Researcher: The target is an FeS cluster biogenesis domain-containing protein from Bacillales: MYFEMTKAAANFYKEELGVQKGEAVRFFVRGGEGFFFGVRKDECEPTDYQLKYNEVTFFIKPDDAWLYDGKKLVYQADNDKVGLLKA

The starting binder is a nanobody, numbered sequentially along its chain: QVQLVESGGGLVQAGDSLRVSCAGSGFTGPIIYMGWFRQAPGKEREFVASILGNGITYYADSVRGRFTISRDNAESMMYLQMNSLKPEDTAVYYCAAIDEDSVLRGGNGEFKYWGQGTQVTVSS

Modelled complex:
Amino acid sequence: MYFEMTKAAANFYKEELGVQKGEAVRFFVRGGEGFFFGVRKDECEPTDYQLKYNEVTFFIKPDDAWLYDGKKLVYQADNDKVGLLKA
Amino acid sequence: QVQLVESGGGLVQAGDSLRVSCAGSGFTGPIIYMGWFRQAPGKEREFVASILGNGITYYADSVRGRFTISRDNAESMMYLQMNSLKPEDTAVYYCAAIDEDSVLRGGNGEFKYWGQGTQVTVSS
Repeated sequence: MYFEMTKAAANFYKEELGVQKGEAVRFFVRGGEGFFFGVRKDECEPTDYQLKYNEVTFFIKPDDAWLYDGKKLVYQADNDKVGLLKA
Repeated sequence: QVQLVESGGGLVQAGDSLRVSCAGSGFTGPIIYMGWFRQAPGKEREFVASILGNGITYYADSVRGRFTISRDNAESMMYLQMNSLKPEDTAVYYCAAIDEDSVLRGGNGEFKYWGQGTQVTVSS
């Protein structure tokens, strides 16, 4: 699995979610009325795909990997948003 | 360029079934989301059903159990089978899609690719 993010994107989520010591951040898939990559605090498992940026653990569960494999998260300062795009 | 073309709309009676189709072209990568939306006169566009790249489906409560979304990944086709149609299902039905080369923004995604719509009219 290949997935990356900028330090700015990691900082954005650390601040947005108020990440506390020992907490981890999950990227997941949201479907339904729209299609989004979703972000929330959640519990990481040993089988999850884990990344460490800016002292925060980020993870993707195997069932969600189909969306994130080969992708990059980039903070876009001019519109204050994070984009998921092909790496 | 990405294009989406709906077809299969028409006039039917309440209780009938109808199948609408969405044909996609111009995608440079795998389609990761396809969905159906509808707009009745004087109302806002509303979500109907969606299917993700991994095959998971979602339905609006108003259509759950009556409508079925399906997809043919090999042909970039999506279908909406509409059973037990009611007059309140009358609307223009639009398809929307996201492919792998699309930029997804966190929080709320925006659909960049929309079809022109197909009219479904259900008479009582």

Where does it sit?

Modeller: Its CDRs gather around the target's glycine-rich loop, G31 to F35, and reach helical W66 and the strand residues K71, L84 and K86. All structures and binding effects here come from computation, not measurement. Each design mutates the template, meaning the best binder so far.

Researcher: Take S50->D with D101->Y. S50 in CDR2 hydrogen-bonds to the target's G32 backbone, and D101 in CDR3 forms a salt bridge with target K86. Is predicted binding diminished?

Modeller: Yes, greatly, and no reliable pose emerges. A carboxylate beside the loop or the loss of the salt bridge could be responsible.

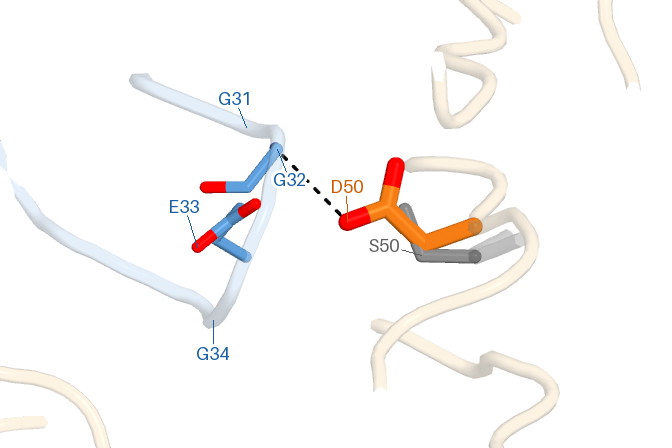
S50->D beside target G31 to G34, with the old side chain gray, the new one orange and target residues blue. Each close-up shows one of several predicted models, with close polar atoms joined by dashes; only those that persist from model to model count as bonds in the text.

Researcher: G53 in CDR2 only grazes target W66. Does G53->L enhance predicted binding?

Modeller: Yes, greatly. Leucine packs against W66, probably covering aromatic surface that glycine leaves exposed. Binder R105 also gains a backbone hydrogen bond with target L84. This becomes the template.

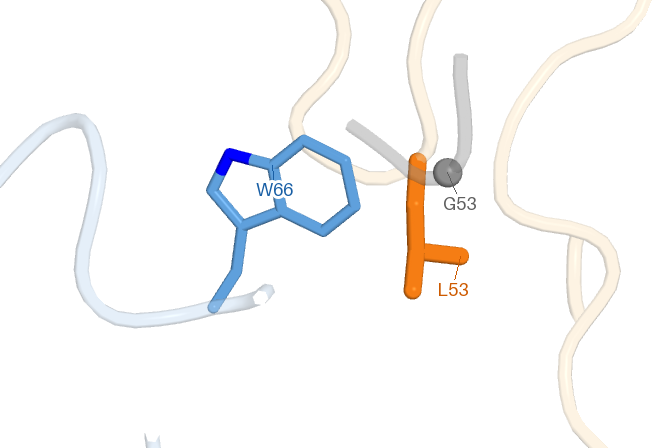
G53->L beside target W66.

Researcher: Y58 in CDR2 lies against target G31 and G32, hydrogen-bonding to the G31 backbone, while F111 in CDR3 rests on G34. Would Y58->N with F111->D tighten or loosen the modelled grip?

Modeller: Tighten it. N58 keeps the G32 contact, D111 has no steady partner, and R105 loses its new bond. However, binder Y33 and F37 now pack on target E33, and binder K112 bonds to its backbone. Removing two rings may let the loop settle differently, though neither mutation can be credited alone. Both enter the template.

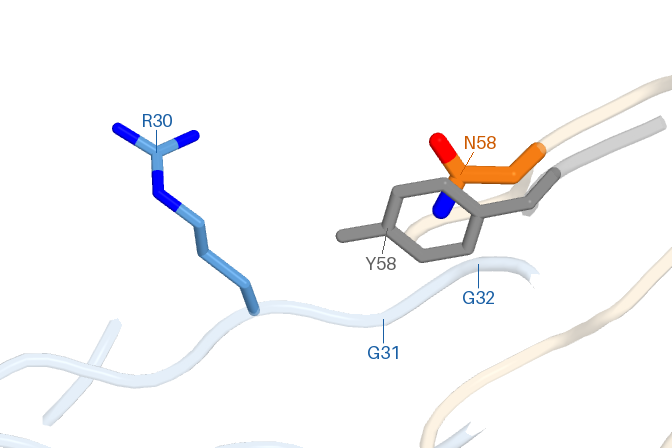
Y58->N beside target R30, G31 and G32.

Researcher: Y33 in CDR1 hydrogen-bonds to the target's G32 and E33 backbones and packs along E33 to F35. N58 touches G32. Does Y33->K with N58->A leave predicted binding unchanged?

Modeller: No, it falls sharply, with no dependable pose. Flexible lysine may be a poor substitute for the ring, but alanine could contribute too.

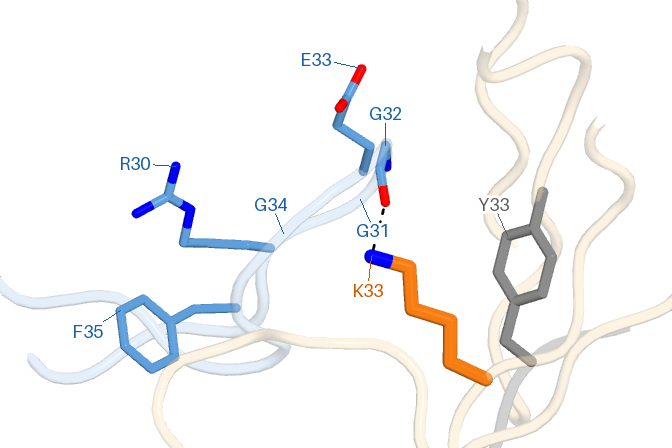
Y33->K beside target R30 to F35.

Researcher: In CDR3, N108 packs on the target's F37 and K112 bonds to its E33 backbone. Is predicted binding diminished with N108->G and K112->A?

Modeller: Yes. G108 merely brushes target F35 and F37, A112 has no steady contact, and binder Y33 loses hold of E33. Weaker support for the loop is a plausible cause, so the template stays.

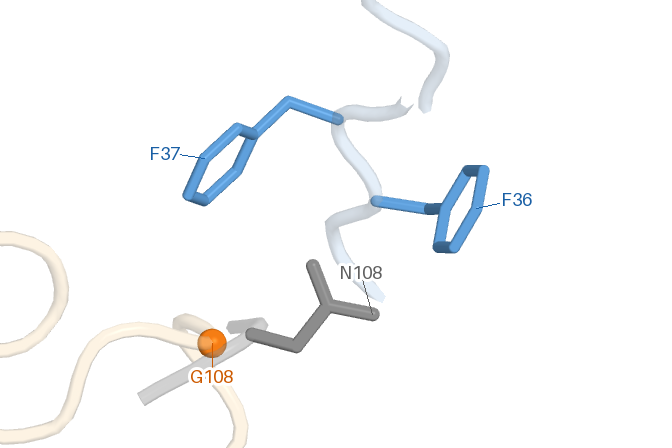
N108->G beside target F36 and F37.

Researcher: Does Y33->Q alone, at the tyrosine lining target G32 to F35, enhance predicted binding?

Modeller: No, it reduces it severely, leaving the pose uncertain. Glutamine can hydrogen-bond, so the ring's shape and reach probably matter as well.

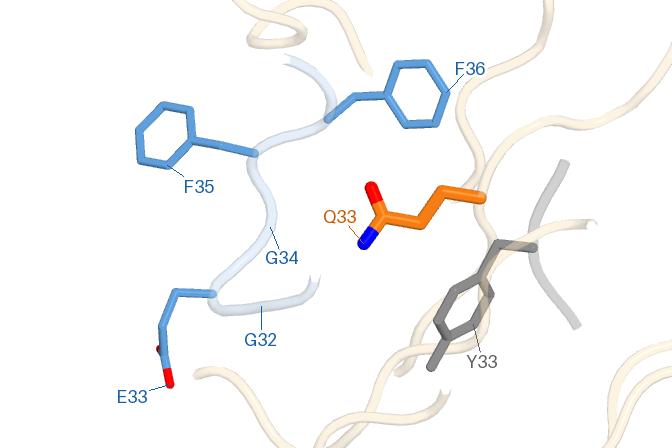
Y33->Q beside target G32 to F36.

Researcher: G109 in CDR3 just skims target F35. Would G109->P tighten or loosen the modelled grip?

Modeller: Neither, likely. Proline skims F35 too, and binder S50 adds packing on G32. This peripheral position seems to tolerate a stiffer backbone without benefit, so the template keeps glycine.

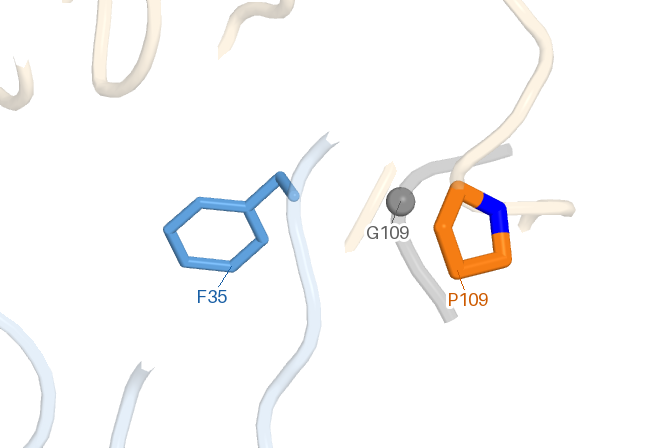
G109->P beside target F35.

Researcher: Does S50->Q, replacing the serine bonded to the target's G32 backbone, leave predicted binding unchanged?

Modeller: No, it drops steeply, and no convincing pose remains. Glutamine may be too long for a spot so close to the target's backbone.

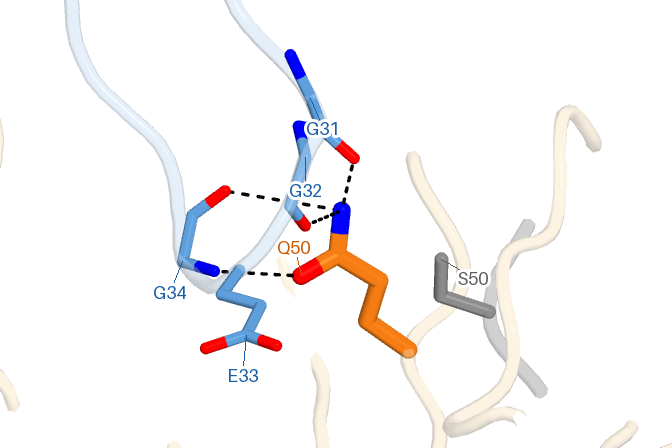
S50->Q beside target G31 to G34.

Researcher: E100 in CDR3 forms a salt bridge with target K71. Is predicted binding diminished by E100->Q?

Modeller: Yes, greatly. Glutamine hardly reaches K71. Since it is nearly the same size as glutamate, the missing negative charge is the likely cause.

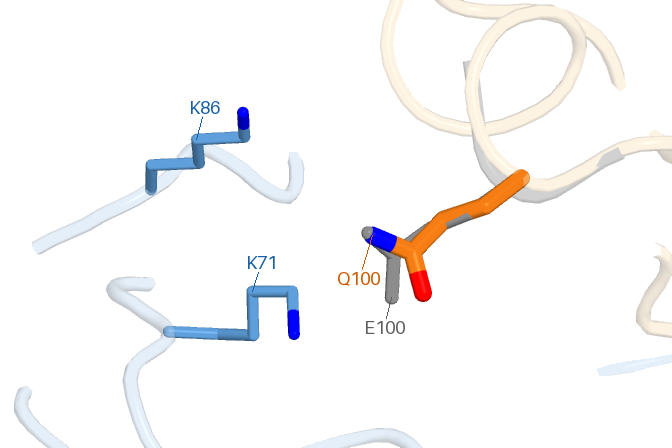
E100->Q beside target K71 and K86.

Researcher: Does Y33->D, in place of the ring along target G32 to F35, enhance predicted binding?

Modeller: No, it reduces it heavily, with no trustworthy pose. Aspartate is short, and its charge may sit badly near backbone carbonyls and target E33.

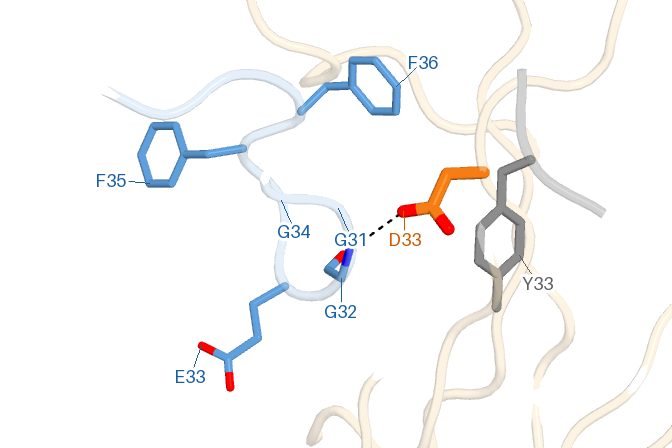
Y33->D beside target G31 to F36.

Researcher: I98 in CDR3 packs against target F35. Would I98->R tighten or loosen the modelled grip?

Modeller: Loosen it considerably. Arginine finds no steady partner. Binder V103 loses target F37, and binder L104 loses K71, although E100 gains a salt bridge with K86. A long, charged side chain probably disrupts this hydrophobic packing.

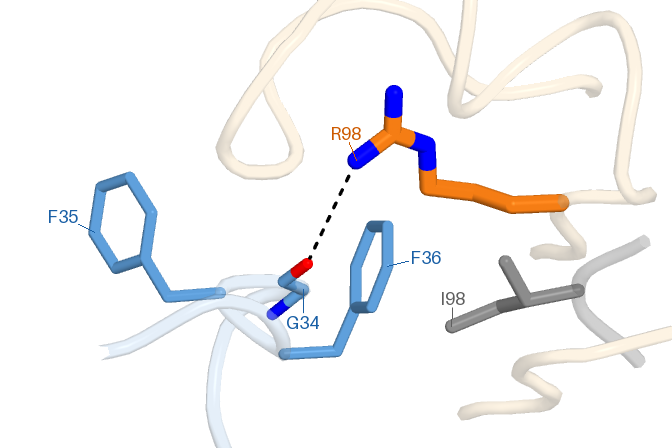
I98->R beside target G34, F35 and F36.

Researcher: Y33 lines the target loop, and both it and I98 touch F35. Does Y33->V with I98->M leave predicted binding unchanged?

Modeller: No, it goes far down, and the pose is unresolved. Valine lacks tyrosine's reach and hydroxyl, which could be explanation enough, so methionine's own effect is unknown.

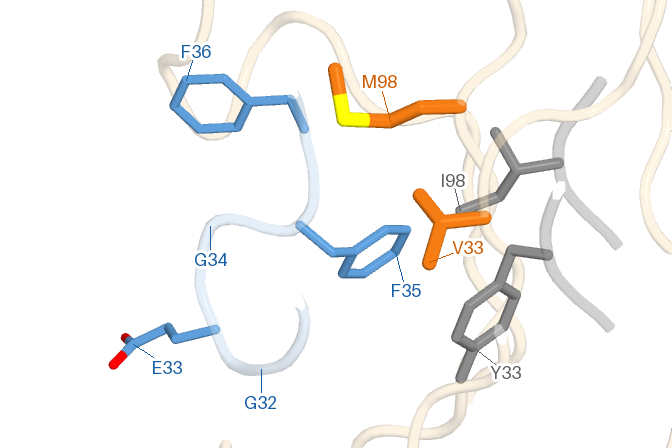
Y33->V and I98->M beside target G32 to F36.

Researcher: Now pair Y33->L, at that same loop contact, with L104->V. L104 in CDR3 packs on target K71 and L84 to K86. Is predicted binding diminished?

Modeller: Yes, severely, without a credible pose. Leucine cannot make tyrosine's side-chain hydrogen bonds, and valine may fall short of the strands. The two effects cannot be separated.

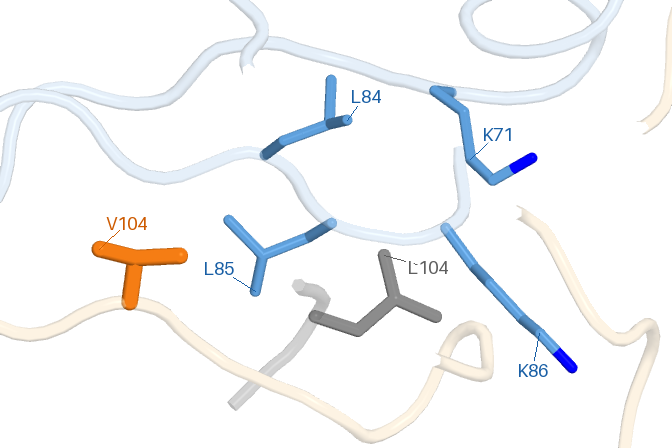
L104->V beside target K71, L84, L85 and K86, with the variant laid onto the template's pose.

Researcher: G107 in CDR3 has only a glancing contact with target F37. Does G107->N enhance predicted binding?

Modeller: No, it reduces it. Asparagine is just as peripheral, and binder N108 even gains a hydrogen bond to that residue's backbone. The contacts don't explain the decline.

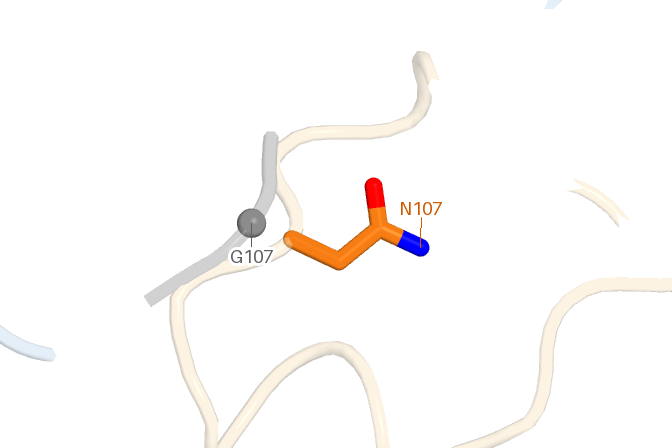
G107->N, with no target residue close enough to be drawn.

Researcher: I56 in CDR2 has no steady target contact. Would I56->R tighten or loosen the modelled grip?

Modeller: Tighten it. Arginine forms a salt bridge with target D64 and hydrogen-bonds to the V29 and D63 backbones. Its length and positive charge appear to suit this acidic patch, and it joins the template.

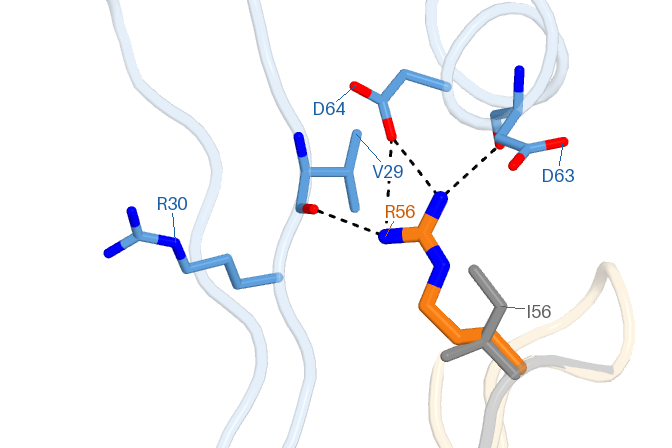
I56->R beside target V29, R30, D63 and D64.

Researcher: Does S50->Y, at the serine bonded to target G32, leave predicted binding unchanged?

Modeller: No, it falls a long way. Tyrosine packs on G31 and G32 but loses the hydrogen bond. Binder L52 and N58 lose their contacts with those glycines, and Y33 loses its bond to target E33. The ring seems to crowd out its neighbours.

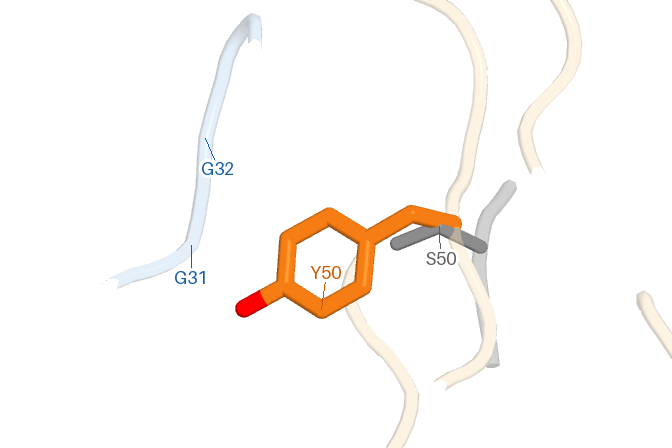
S50->Y beside target G31 and G32.

Researcher: L52 in CDR2 packs on target G31, F35 and W66, and R56 holds V29, D63 and D64. Is predicted binding diminished with L52->M and R56->V?

Modeller: Yes, greatly. Methionine keeps leucine's contacts and adds target R30, whereas valine has no steady partner. Losing arginine's polar network probably hurts, though methionine may share the blame.

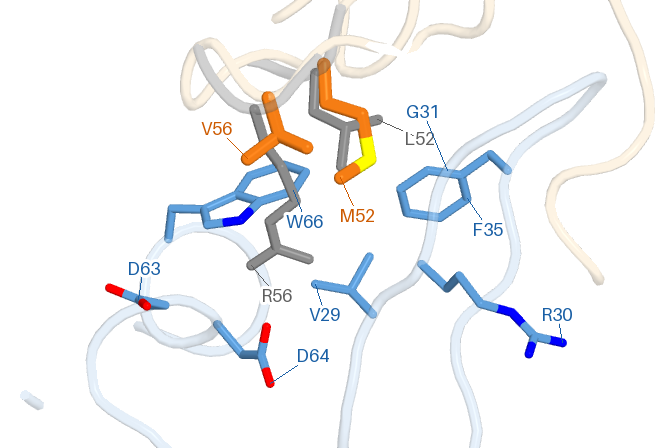
L52->M and R56->V beside target V29, R30, G31, F35, D63, D64 and W66.

Researcher: N54 in CDR2 rests on target W66 and hydrogen-bonds to the D63 backbone. Does N54->Y enhance predicted binding?

Modeller: No, it reduces it. Tyrosine still packs on W66, but the hydrogen bond is gone, and the added bulk apparently cannot compensate.

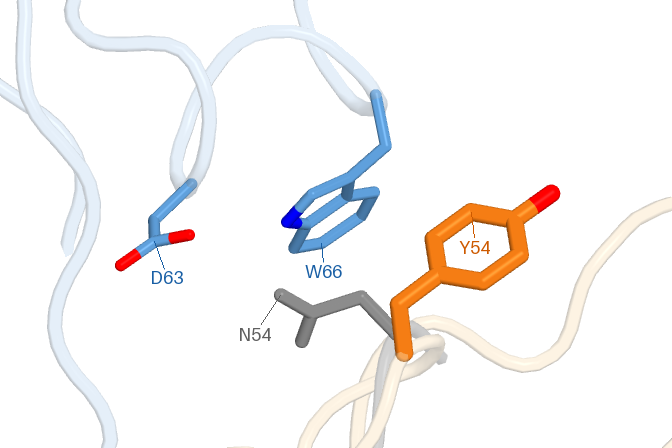
N54->Y beside target D63 and W66.

Researcher: Y33 packs along target G32 to F35 and bonds to the G32 and E33 backbones. Would Y33->T tighten or loosen the modelled grip?

Modeller: Loosen it drastically, with no settled pose. Threonine has a hydroxyl, but probably neither the reach to place it nor the surface to cover the loop.

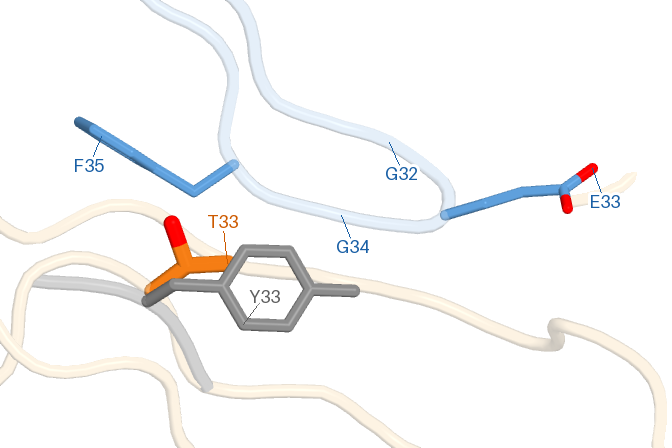
Y33->T beside target G32 to F35, with the variant laid onto the template's pose.

Researcher: Which design is best overall?

Modeller: The one carrying G53->L, I56->R, Y58->N and F111->D. Its interface is confidently modelled, and its predicted binding is far better than the starting binder's. Its sequence is: QVQLVESGGGLVQAGDSLRVSCAGSGFTGPIIYMGWFRQAPGKEREFVASILLNGRTNYADSVRGRFTISRDNAESMMYLQMNSLKPEDTAVYYCAAIDEDSVLRGGNGEDKYWGQGTQVTVSS

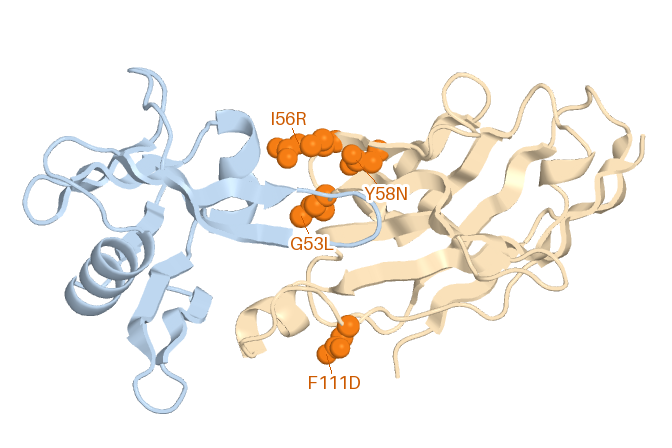
The final complex, with the target pale blue, the binder pale orange and side chains that differ from the start as orange spheres.

Researcher: What does this target want from a binder?

Modeller: The predictions favor a close fit to its glycine-rich loop, with tyrosine at binder position 33, a small serine at 50, and K112 bonding to the loop's backbone. They favor hydrophobic side chains, L52, L53 and I98, against target F35 and W66, with L104 resting on the strands. Around these, binder E100 pairs with target K71, R56 pairs with D64, and N54 bonds to the D63 backbone.

They argue against replacing Y33, enlarging S50, neutralizing E100, putting arginine at 98 or trading N54's hydrogen bond for bulk. More aromatic contact is not always favored either, since predicted binding improves when the rings at 58 and 111 are removed together.